Reading an antibody interface on Cas2

The target is the CRISPR-associated endonuclease Cas2 from Burkholderiales: MALYFLSYDVRKANNYEELYSELEKFKAVNVLESVWSFERNHTTAAELREHFKRFVKPNDGMLVIKATEWASQSLDGKPPTPASWA

The starting binder is an antibody Fv: VH: QVQLQESGPGLVKPSETLSLTCTVSGGSLRGAYLSWIRQPPGKGLEWIGYIFNRGNTNYNPSLKSRVTISVDTAKNQFSLNLNSVTAADTAVYYCARVSNSYGDSSSRWVREAVWGQGTPVTVSS VL: DIVMTQSPLSLPVTPGEPASMSCRSSQSDDDPYLSELLDWYLQKPGQSPQLLIYLVSDRASGVSDRFSGSGSGTNFTLKISRVEAEDVGVYYCMQKYKGTYTFGPGTKVDIK

Computed backbone of the complex, before any changes:
């Protein structure tokens, strides 16, 4: 399992309920208002960005990061810690 | 340990606004779906709507024109306003908090759902 | 809008025996927004609903392993391997689809 963060940037008023539903299928956690985190095997940040872009508008910003470390203050939700990091 | 409690009037006159408040204790409003659900007497559950992430709302399409859900972070509460009520709005009203998280000592994603005890509301002249 | 149906609407059971119930979504099998966000709730007599199963097959905390969920597409099943008296109540499925939550009509489980 690798740890990913997905962040998006709202460029105009859009309905993101389809994005939220897809993230829920990925067992994602809402870390900060526009930041989500999940674990996934056998993929890349580029493949994940390609997958998730279908749930936002072309003008919306999107960033997918494969993480090796994280630190935080005052999260809305805690990211998972992959078992492989132990 | 998270507990929810509905409060508000049990009797509302037709055409008026039904206003209910849900007080959350032992948990944060952040990162959770804060929902209202109702159950007419002897009938099934009907989802009214939710508020998520400080302002993202979704409402049941059949109620959308009459419903507002809002949050009061200072009081750790969220509220339902249902305008222009009729006898068809007579029901038990539930609030619920749904969170999806990895617990402190768990690598497993879990859904937790906590419901209030429900508050009966009658719409009658 | 989607419609959820549940079968049977009434399910008389005998303690110690298995029980099974189903839930079906009205959305098309080839719908590009088909959602497997399907949860099961139990409402015991006089109580608020409680979450049993989420994401089709995952048991909520404290839920007995006698309960199992399965299904895909538009068809979902909840099974109880050995019914106990405490399992009496109304079982609701609920699907999230494009941000809207829809409950089924419920399956009422009673002891024969």
């Amino acid at each position: 399992m690798a740890l990913y963060f997905l962040s998006y940037d709202v460029r105009k008023a859009n309905n993101y309920e389809e994005l939220y539903s897809e993230l829920e299928k990925f067992k994602a956690v809402n870390v900060l208002e526009s930041v989500w985190s999940f674990e996934r095997n056998h993929t890349t940040a580029a493949e994940l960005r390609e997958h998730f872009k279908r749930f936002v508008k072309p003008n919306d910003g999107m960033l997918v990061i494969k993480a090796t470390e994280w630190a935080s203050q005052s999260l809305d939700g805690k990211p998972p810690t992959p078992a492989s990091w132990a | 340990q998270v507990q929810l409690q509905e409060s508000g009037p049990g009797l509302v006159k037709p055409s008026e606004t039904l206003s209910l408040t849900c007080t959350v204790s032992g948990g944060s409003l952040r990162g959770a779906y804060l929902s209202w659900i109702r159950q007419p007497p002897g009938k099934g559950l009907e989802w009214i709507g939710y508020i998520f992430n400080r302002g993202n709302t979704n409402y049941n399409p059949s109620l959308k024109s009459r419903v507002t859900i809002s949050v009061d972070t200072a009081k750790n509460q969220f509220s339902l306003n249902l305008n222009s009520v009729t006898a068809a709005d007579t029901a038990v009203y539930y609030c619920a908090r749904v969170s999806n998280s990895y617990g402190d000592s768990s690598s497993r994603w879990v859904r937790e759902a906590v419901w209030g005890q429900g508050t009966p509301v009658t719409v009658s002249s | 809008d989607i419609v959820m149906t549940q079968s049977p609407l009434s399910l008389p059971v005998t303690p110690g025996e298995p029980a099974s119930m189903s839930c079906r979504s009205s959305q098309s099998d080839d719908d590009p927004y088909l959602s497997e966000l399907l949860d099961w709730y139990l409402q015991k007599p006089g109580q608020s609903p409680q979450l049993l199963i989420y994401l089709v097959s995952d048991r909520a905390s404290g839920v007995s392993d006698r309960f199992s969920g399965s299904g895909s597409g538009t068809n979902f099943t909840l099974k109880i391997s050995r019914v106990e008296a405490e399992d009496v109540g109304v079982y609701y499925c609920m699907q999230k689809y494009k941000g809207t939550y829809t409950f089924g009509p419920g399956t009422k489980v009673d002891i024969k």

H: and L: mark the antibody's heavy and light chains, each numbered sequentially rather than by an antibody scheme. Residues without a prefix belong to the target. All structures and binding outcomes here are computed, not measured.

The site includes a helix bearing E17, E18, Y20, S21, E22, E24 and K25, then a loop at K27 and A28. Beside these lie strand residues V29, N30 and W36, and further loops carrying E33 and D76 through T81.

1. Q: Is predicted binding stronger or weaker with H:R54F/H:Y102M/L:L55E? A: Much weaker. Originally, H:R54 forms a salt bridge with E33, H:Y102 hydrogen-bonds to the K27 backbone and rests on V29 and P80, and L:L55 lies against K27. The variant cannot be placed reliably, so its contacts are unknown. The starting design stays.

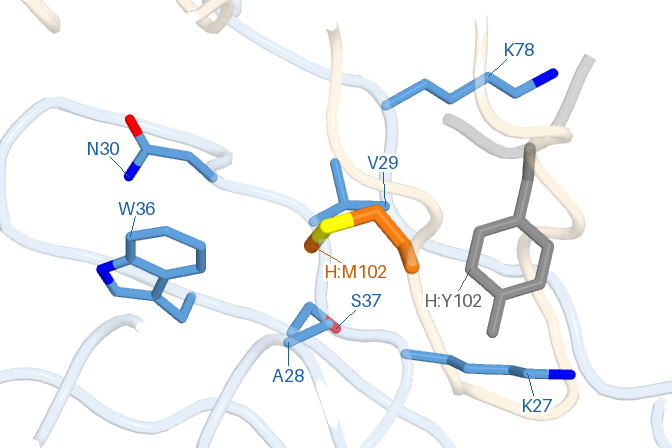
H:Y102M overlaid on the earlier pose near K27, V29 and W36, with the old side chain gray, the new one orange and target residues blue. Only one of the repeated predictions is pictured each time, with dashes for its possible hydrogen bonds; a bond that most other predictions lack is treated as absent in the text.

2. Q: Would swapping the running best for H:W109F improve predicted binding? A: Yes, and it becomes the running best. In CDR-H3, tryptophan touches E24 and K27 and hydrogen-bonds to the K27 and A28 backbone. Phenylalanine gives up those bonds and sits against K27 and V29. Meanwhile, H:S101 and H:Y102 gain hydrogen bonds to the K78 backbone, and H:Y102 reaches P79. The smaller ring may let the loop settle more closely.

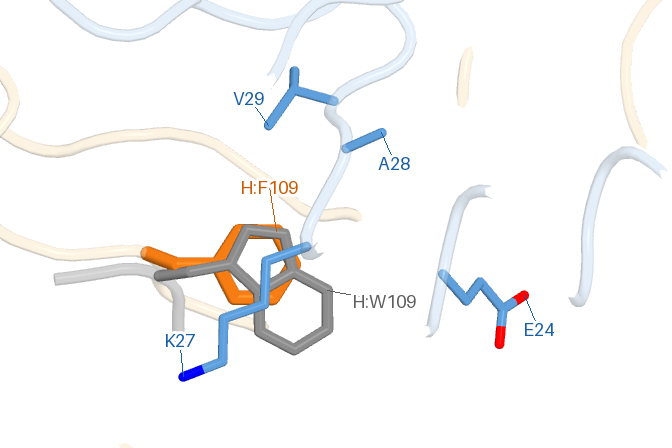
H:W109F beside E24, K27, A28 and V29.

3. Q: Does H:Y102H tend to improve or spoil modelled binding? A: It tends to spoil it, so tyrosine stays. Histidine retains V29, P79, P80 and the backbone bond with K78, but loses the hydrogen bond to the K27 backbone, probably for lack of tyrosine's reach. H:S101 also lets go of K78.

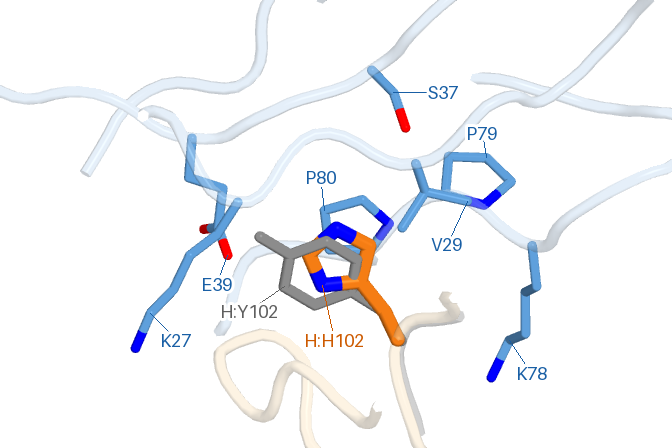
H:Y102H among K27, V29, K78, P79 and P80.

4. Q: Does H:S106M improve predicted binding? A: No, it's roughly neutral, and serine stays. Neither side chain has a lasting target contact at this CDR-H3 position. Neighboring H:S107 gains a hydrogen bond to the T81 backbone, with no clear benefit.

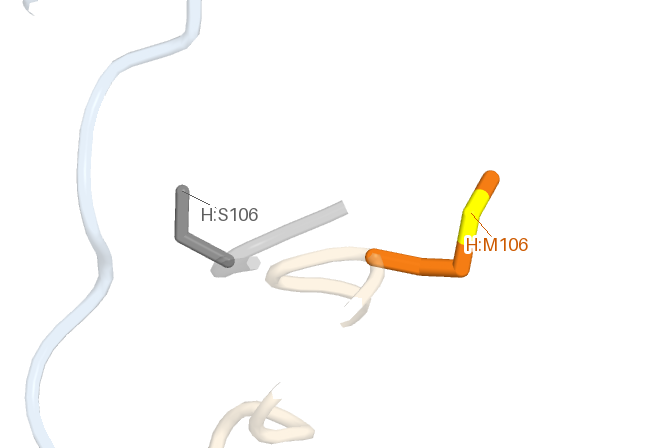
H:S106M, with the old binder overlaid on the new pose and no target residue close enough to draw.

5. Q: Would you keep or drop H:S106I/L:L37K/L:L55N? A: Drop it; predicted binding suffers badly. H:S106 has no regular partner, but L:L37 covers S21, E24 and K25, and L:L55 touches K27. Putting polar side chains beside two target lysines, one of them positive itself, may be costly, though there is no trustworthy pose to check.

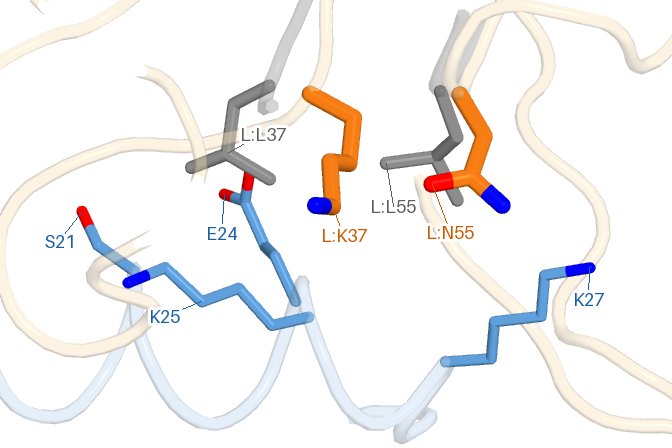
L:L37K/L:L55N overlaid on the earlier pose near S21, E24, K25 and K27.

6. Q: Is H:Y50N/H:Y102Q/L:S35W expected to bind more strongly or more weakly? A: More weakly, so it is set aside. Faint contacts from H:Y50 to E17 and L:S35 to K25 disappear. Glutamine at H:102 keeps only P80 of tyrosine's partners, and H:S101 loses K78. H:Y33 and H:N56 gain hydrogen bonds to E17, apparently too little compensation.

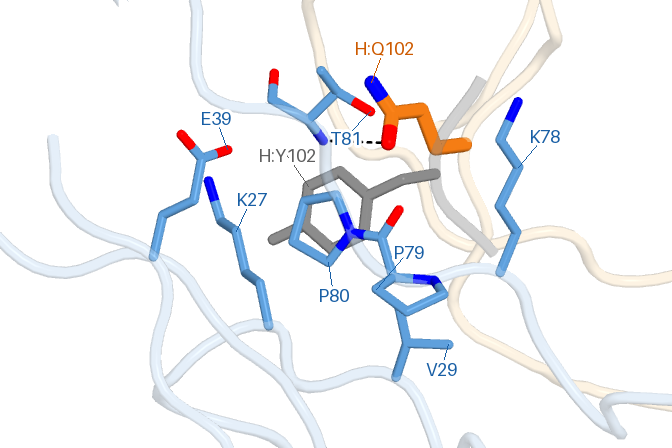
H:Y102Q near K27, V29, K78, P79 and P80.

7. Q: Would moving to H:Y33W/H:S107N/L:Y33G improve modelled binding? A: Yes, and all three carry forward. In CDR-H1, H:W33 trades tyrosine's hydrogen bond with E24 for broad contact with E24 and W36. H:N107 hydrogen-bonds to the T81 backbone, where serine had no steady partner. In CDR-L1, L:G33 replaces a glancing touch on E18 with a backbone hydrogen bond to K25, while L:L37 slips off E24. Any of the three could be responsible.

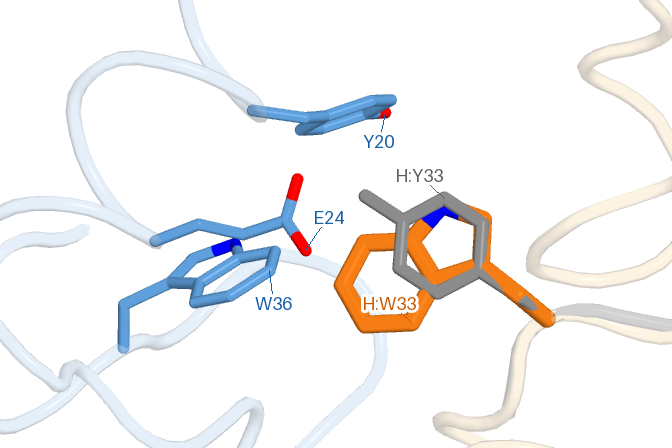
H:Y33W beside Y20, E24 and W36.

8. Q: Is H:G31Y/H:T57H/H:N107H predicted to help or spoil binding? A: To spoil it, and the running best stands. H:Y31 reaches N30, L32, E33 and D76, far more than glycine does, and L:D29 gains a salt bridge with K25. But H:H57 only brushes N15 and E17, H:H107 loses the T81 bond, and H:Y102 loses K78 and P79. L:D31 also ends up near the like-charged E22. New contacts may not repay a loosened CDR-H3.

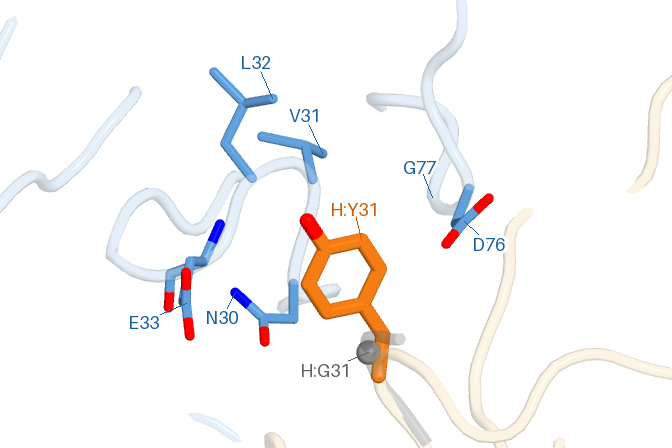
H:G31Y near N30, L32, E33 and D76.

9. Q: Does H:R30G/H:F52V/H:Y102F improve computed binding? A: No, it makes it worse, and is dropped. Glycine forfeits the H:R30 salt bridge with D76. In CDR-H2, valine retains Y20 but falls short of N30 and W36. H:F102 keeps the ring contacts and adds E39, but has no hydroxyl to offer the K27 backbone. H:N53 and H:N56 gain hydrogen bonds to Y20 without rescuing the variant.

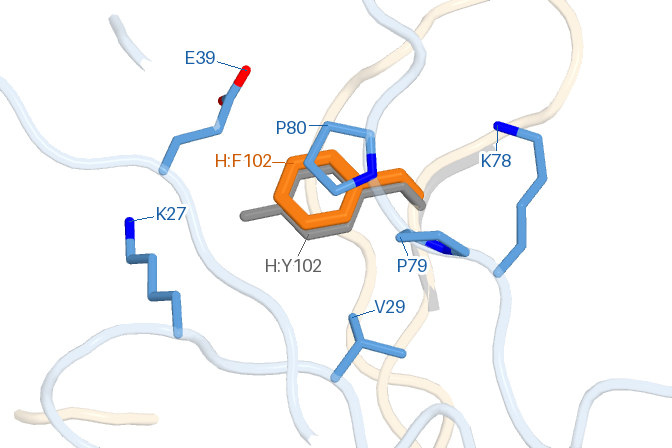
H:Y102F among K27, V29, E39, P79 and P80.

10. Q: Keep or drop H:N53Q/H:F109D/L:K98R? A: Drop it; predicted binding falls sharply. H:Q53 preserves the hydrogen bonds to N30 and the E33 backbone, and L:R98 turns a faint touch on E18 into a salt bridge. H:D109, however, leaves K27 and V29 altogether. Replacing a nonpolar ring with a short acid is the likeliest cost, though it is not isolated here.

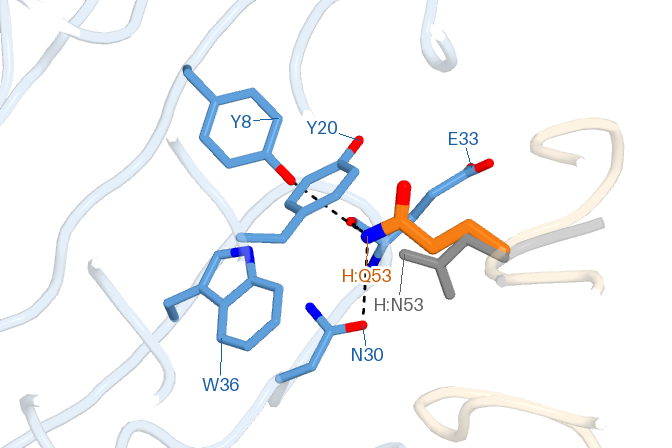
H:N53Q near Y20, N30, E33 and W36.

11. Q: Stronger or weaker with H:F52M/H:F109Q/H:R111H? A: Much weaker in the model, so nothing carries forward. H:M52 holds N30 and W36 but loses Y20, and H:Q109 holds K27 but loses V29. H:H111, shorter and mostly uncharged, gives up the salt bridge with E24. H:N100 gains bonds to the K27 and A28 backbone, while H:Y102 loses its bond to K27.

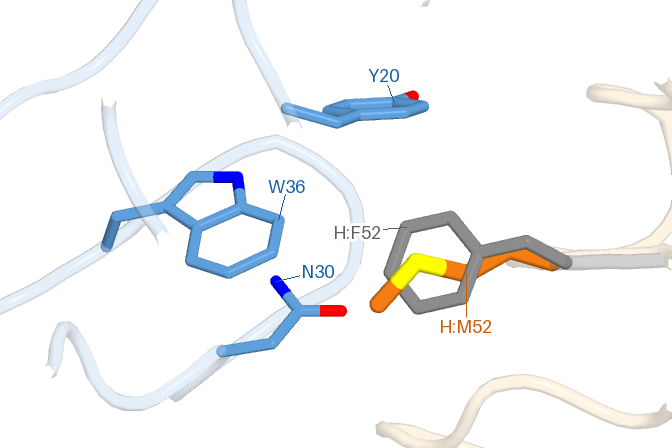
H:F52M beside Y20, N30 and W36.

12. Q: Would H:F52L/H:N58F/L:G99F be a predicted improvement on the running best? A: No, a large setback. These substitutions remove the ring against Y20, N30 and W36, remove H:N58's hydrogen bond to E17, and add bulk where L:G99 grazes E17. Crowding near that glutamate is plausible, but no dependable pose emerges to show it.

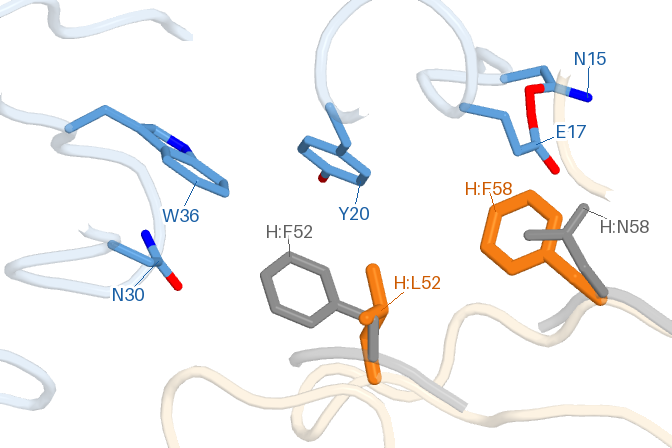
H:F52L/H:N58F overlaid on the earlier pose near E17, Y20, N30 and W36.

13. Q: Does L:D31R/L:S35A/L:Y101R tend to improve or spoil predicted binding? A: It tends to improve it, giving a new running best. None of the old residues has a steady contact. Now L:R31 forms a salt bridge with E22, despite lying near the positive K25. L:A35 nestles against K25 and K27, bonding backbone to backbone with K25, while L:R101 only skims E24. L:D29 and L:L34 also engage K25 as L:G33 releases it. A better-fitting CDR-L1 is a reasonable reading, but the credit cannot be divided.

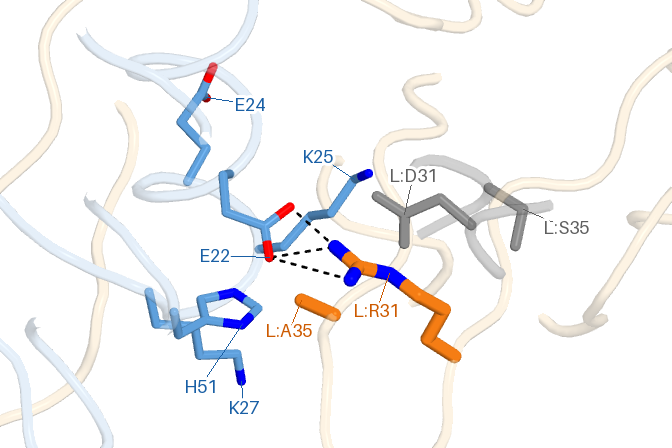
L:D31R/L:S35A near E22, K25 and K27, with the old binder overlaid on the new pose.

14. Q: Does H:R30Y/H:Y102F/L:K96G improve predicted binding? A: No, it makes it worse, and is discarded. H:Y30 touches D76 without a salt bridge, L:G96 abandons E24, and H:F102 loses the bonds to K27 and K78. New salt bridges form from H:R54 to D76, L:K98 to E18 and L:R101 to E24, so the lost hydrogen bonds may matter more than the reshuffled charges.

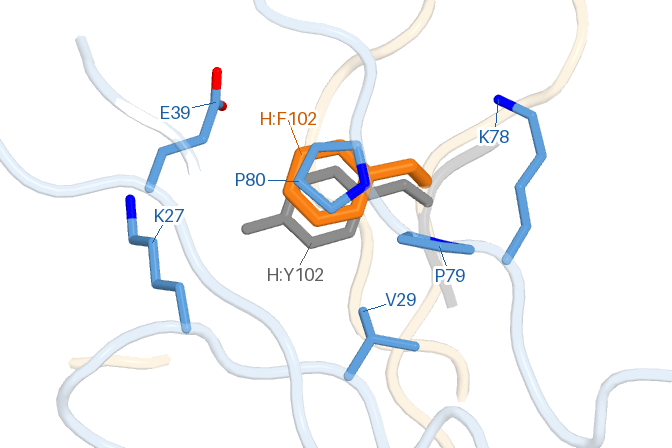
H:Y102F near K27, V29, K78, P79 and P80.

15. Q: Would you keep or drop L:L37F? A: Drop it; modelled binding suffers. Phenylalanine meets the same helix residues as leucine: S21, E24 and K25. Elsewhere, L:K96 gains S21 and H:W33 loses Y20. The larger ring may shift the fit, but the contacts explain little.

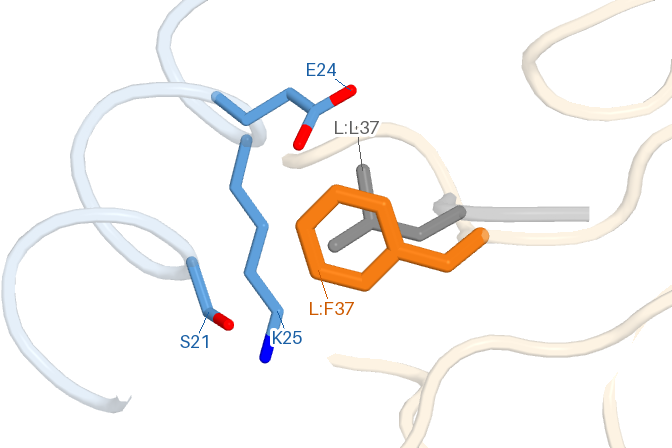
L:L37F beside S21, E24 and K25.

16. Q: Is predicted binding stronger or weaker with L:G99P? A: Weaker, so glycine stays. In CDR-L3, glycine lightly touches E17 and S21, whereas proline presses against E17. H:W33 then loses Y20, H:R54 its salt bridge with E33, and H:Y102 its bond to K27. Proline's bulk or stiffness may nudge the whole antibody.

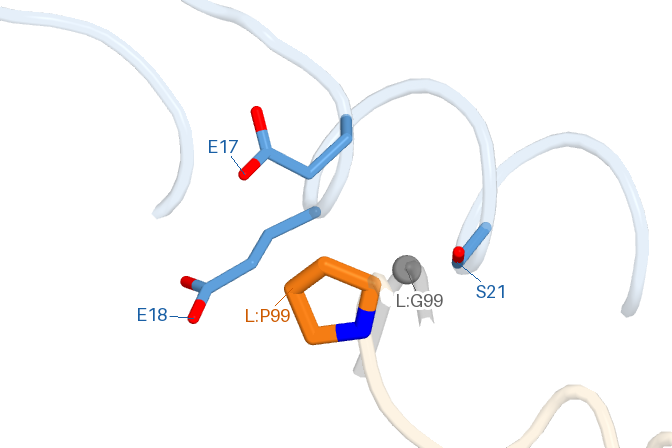
L:G99P near E17, E18 and S21.

17. Q: Would switching to H:F109E improve predicted binding? A: No, it's a setback, and phenylalanine stays. Glutamate touches K27 without forming a salt bridge and loses V29. H:N100 picks up V29 and the A28 backbone, but H:W33 loses W36. This spot seems to suit a nonpolar ring better than an acid, even beside a lysine.

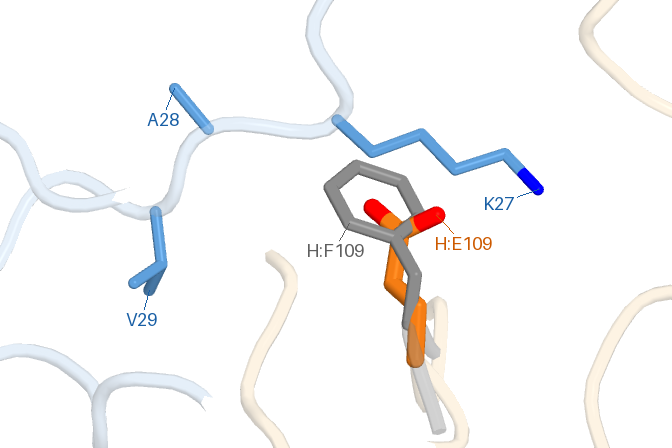
H:F109E beside K27, A28 and V29.

The overall best comes from step 13 and is predicted to bind far better than the start. It carries H:Y33W/H:S107N/H:W109F and L:D31R/L:Y33G/L:S35A/L:Y101R: VH: QVQLQESGPGLVKPSETLSLTCTVSGGSLRGAWLSWIRQPPGKGLEWIGYIFNRGNTNYNPSLKSRVTISVDTAKNQFSLNLNSVTAADTAVYYCARVSNSYGDSSNRFVREAVWGQGTPVTVSS VL: DIVMTQSPLSLPVTPGEPASMSCRSSQSDDRPGLAELLDWYLQKPGQSPQLLIYLVSDRASGVSDRFSGSGSGTNFTLKISRVEAEDVGVYYCMQKYKGTRTFGPGTKVDIK

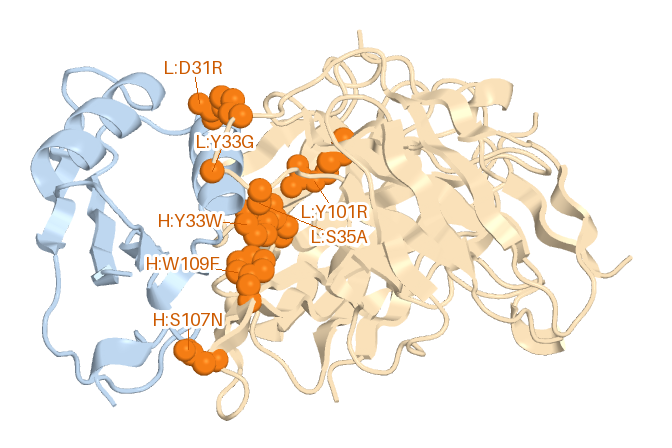
The final complex, with the target pale blue, the binder pale orange and side chains that differ from the start shown as orange spheres.

The predictions favor an aromatic center. Phenylalanine at H:109 covers K27 and V29, and beats both tryptophan and glutamate in single substitutions. Tyrosine at H:102 lies against V29, P79 and P80 while bonding to the K27 and K78 backbone, and every variant replacing it fares worse. H:W33 and H:F52 cover Y20 and W36, though they change only alongside other substitutions.

Around that center, the favored design pairs H:R30 with D76, H:R54 with E33, H:R111 and L:K96 with E24, L:R31 with E22, and L:D29 with K25. Asparagines at H:53 and H:107 supply hydrogen bonds to N30 and T81, and small L:A35 fits against K25. None of these is tested alone.

The predictions argue against acidic or polar replacements at H:109, shortening H:102 or removing its hydroxyl, enlarging L:L37 to phenylalanine, and putting proline at L:G99. Added contacts repeatedly fail to help when existing ones are lost.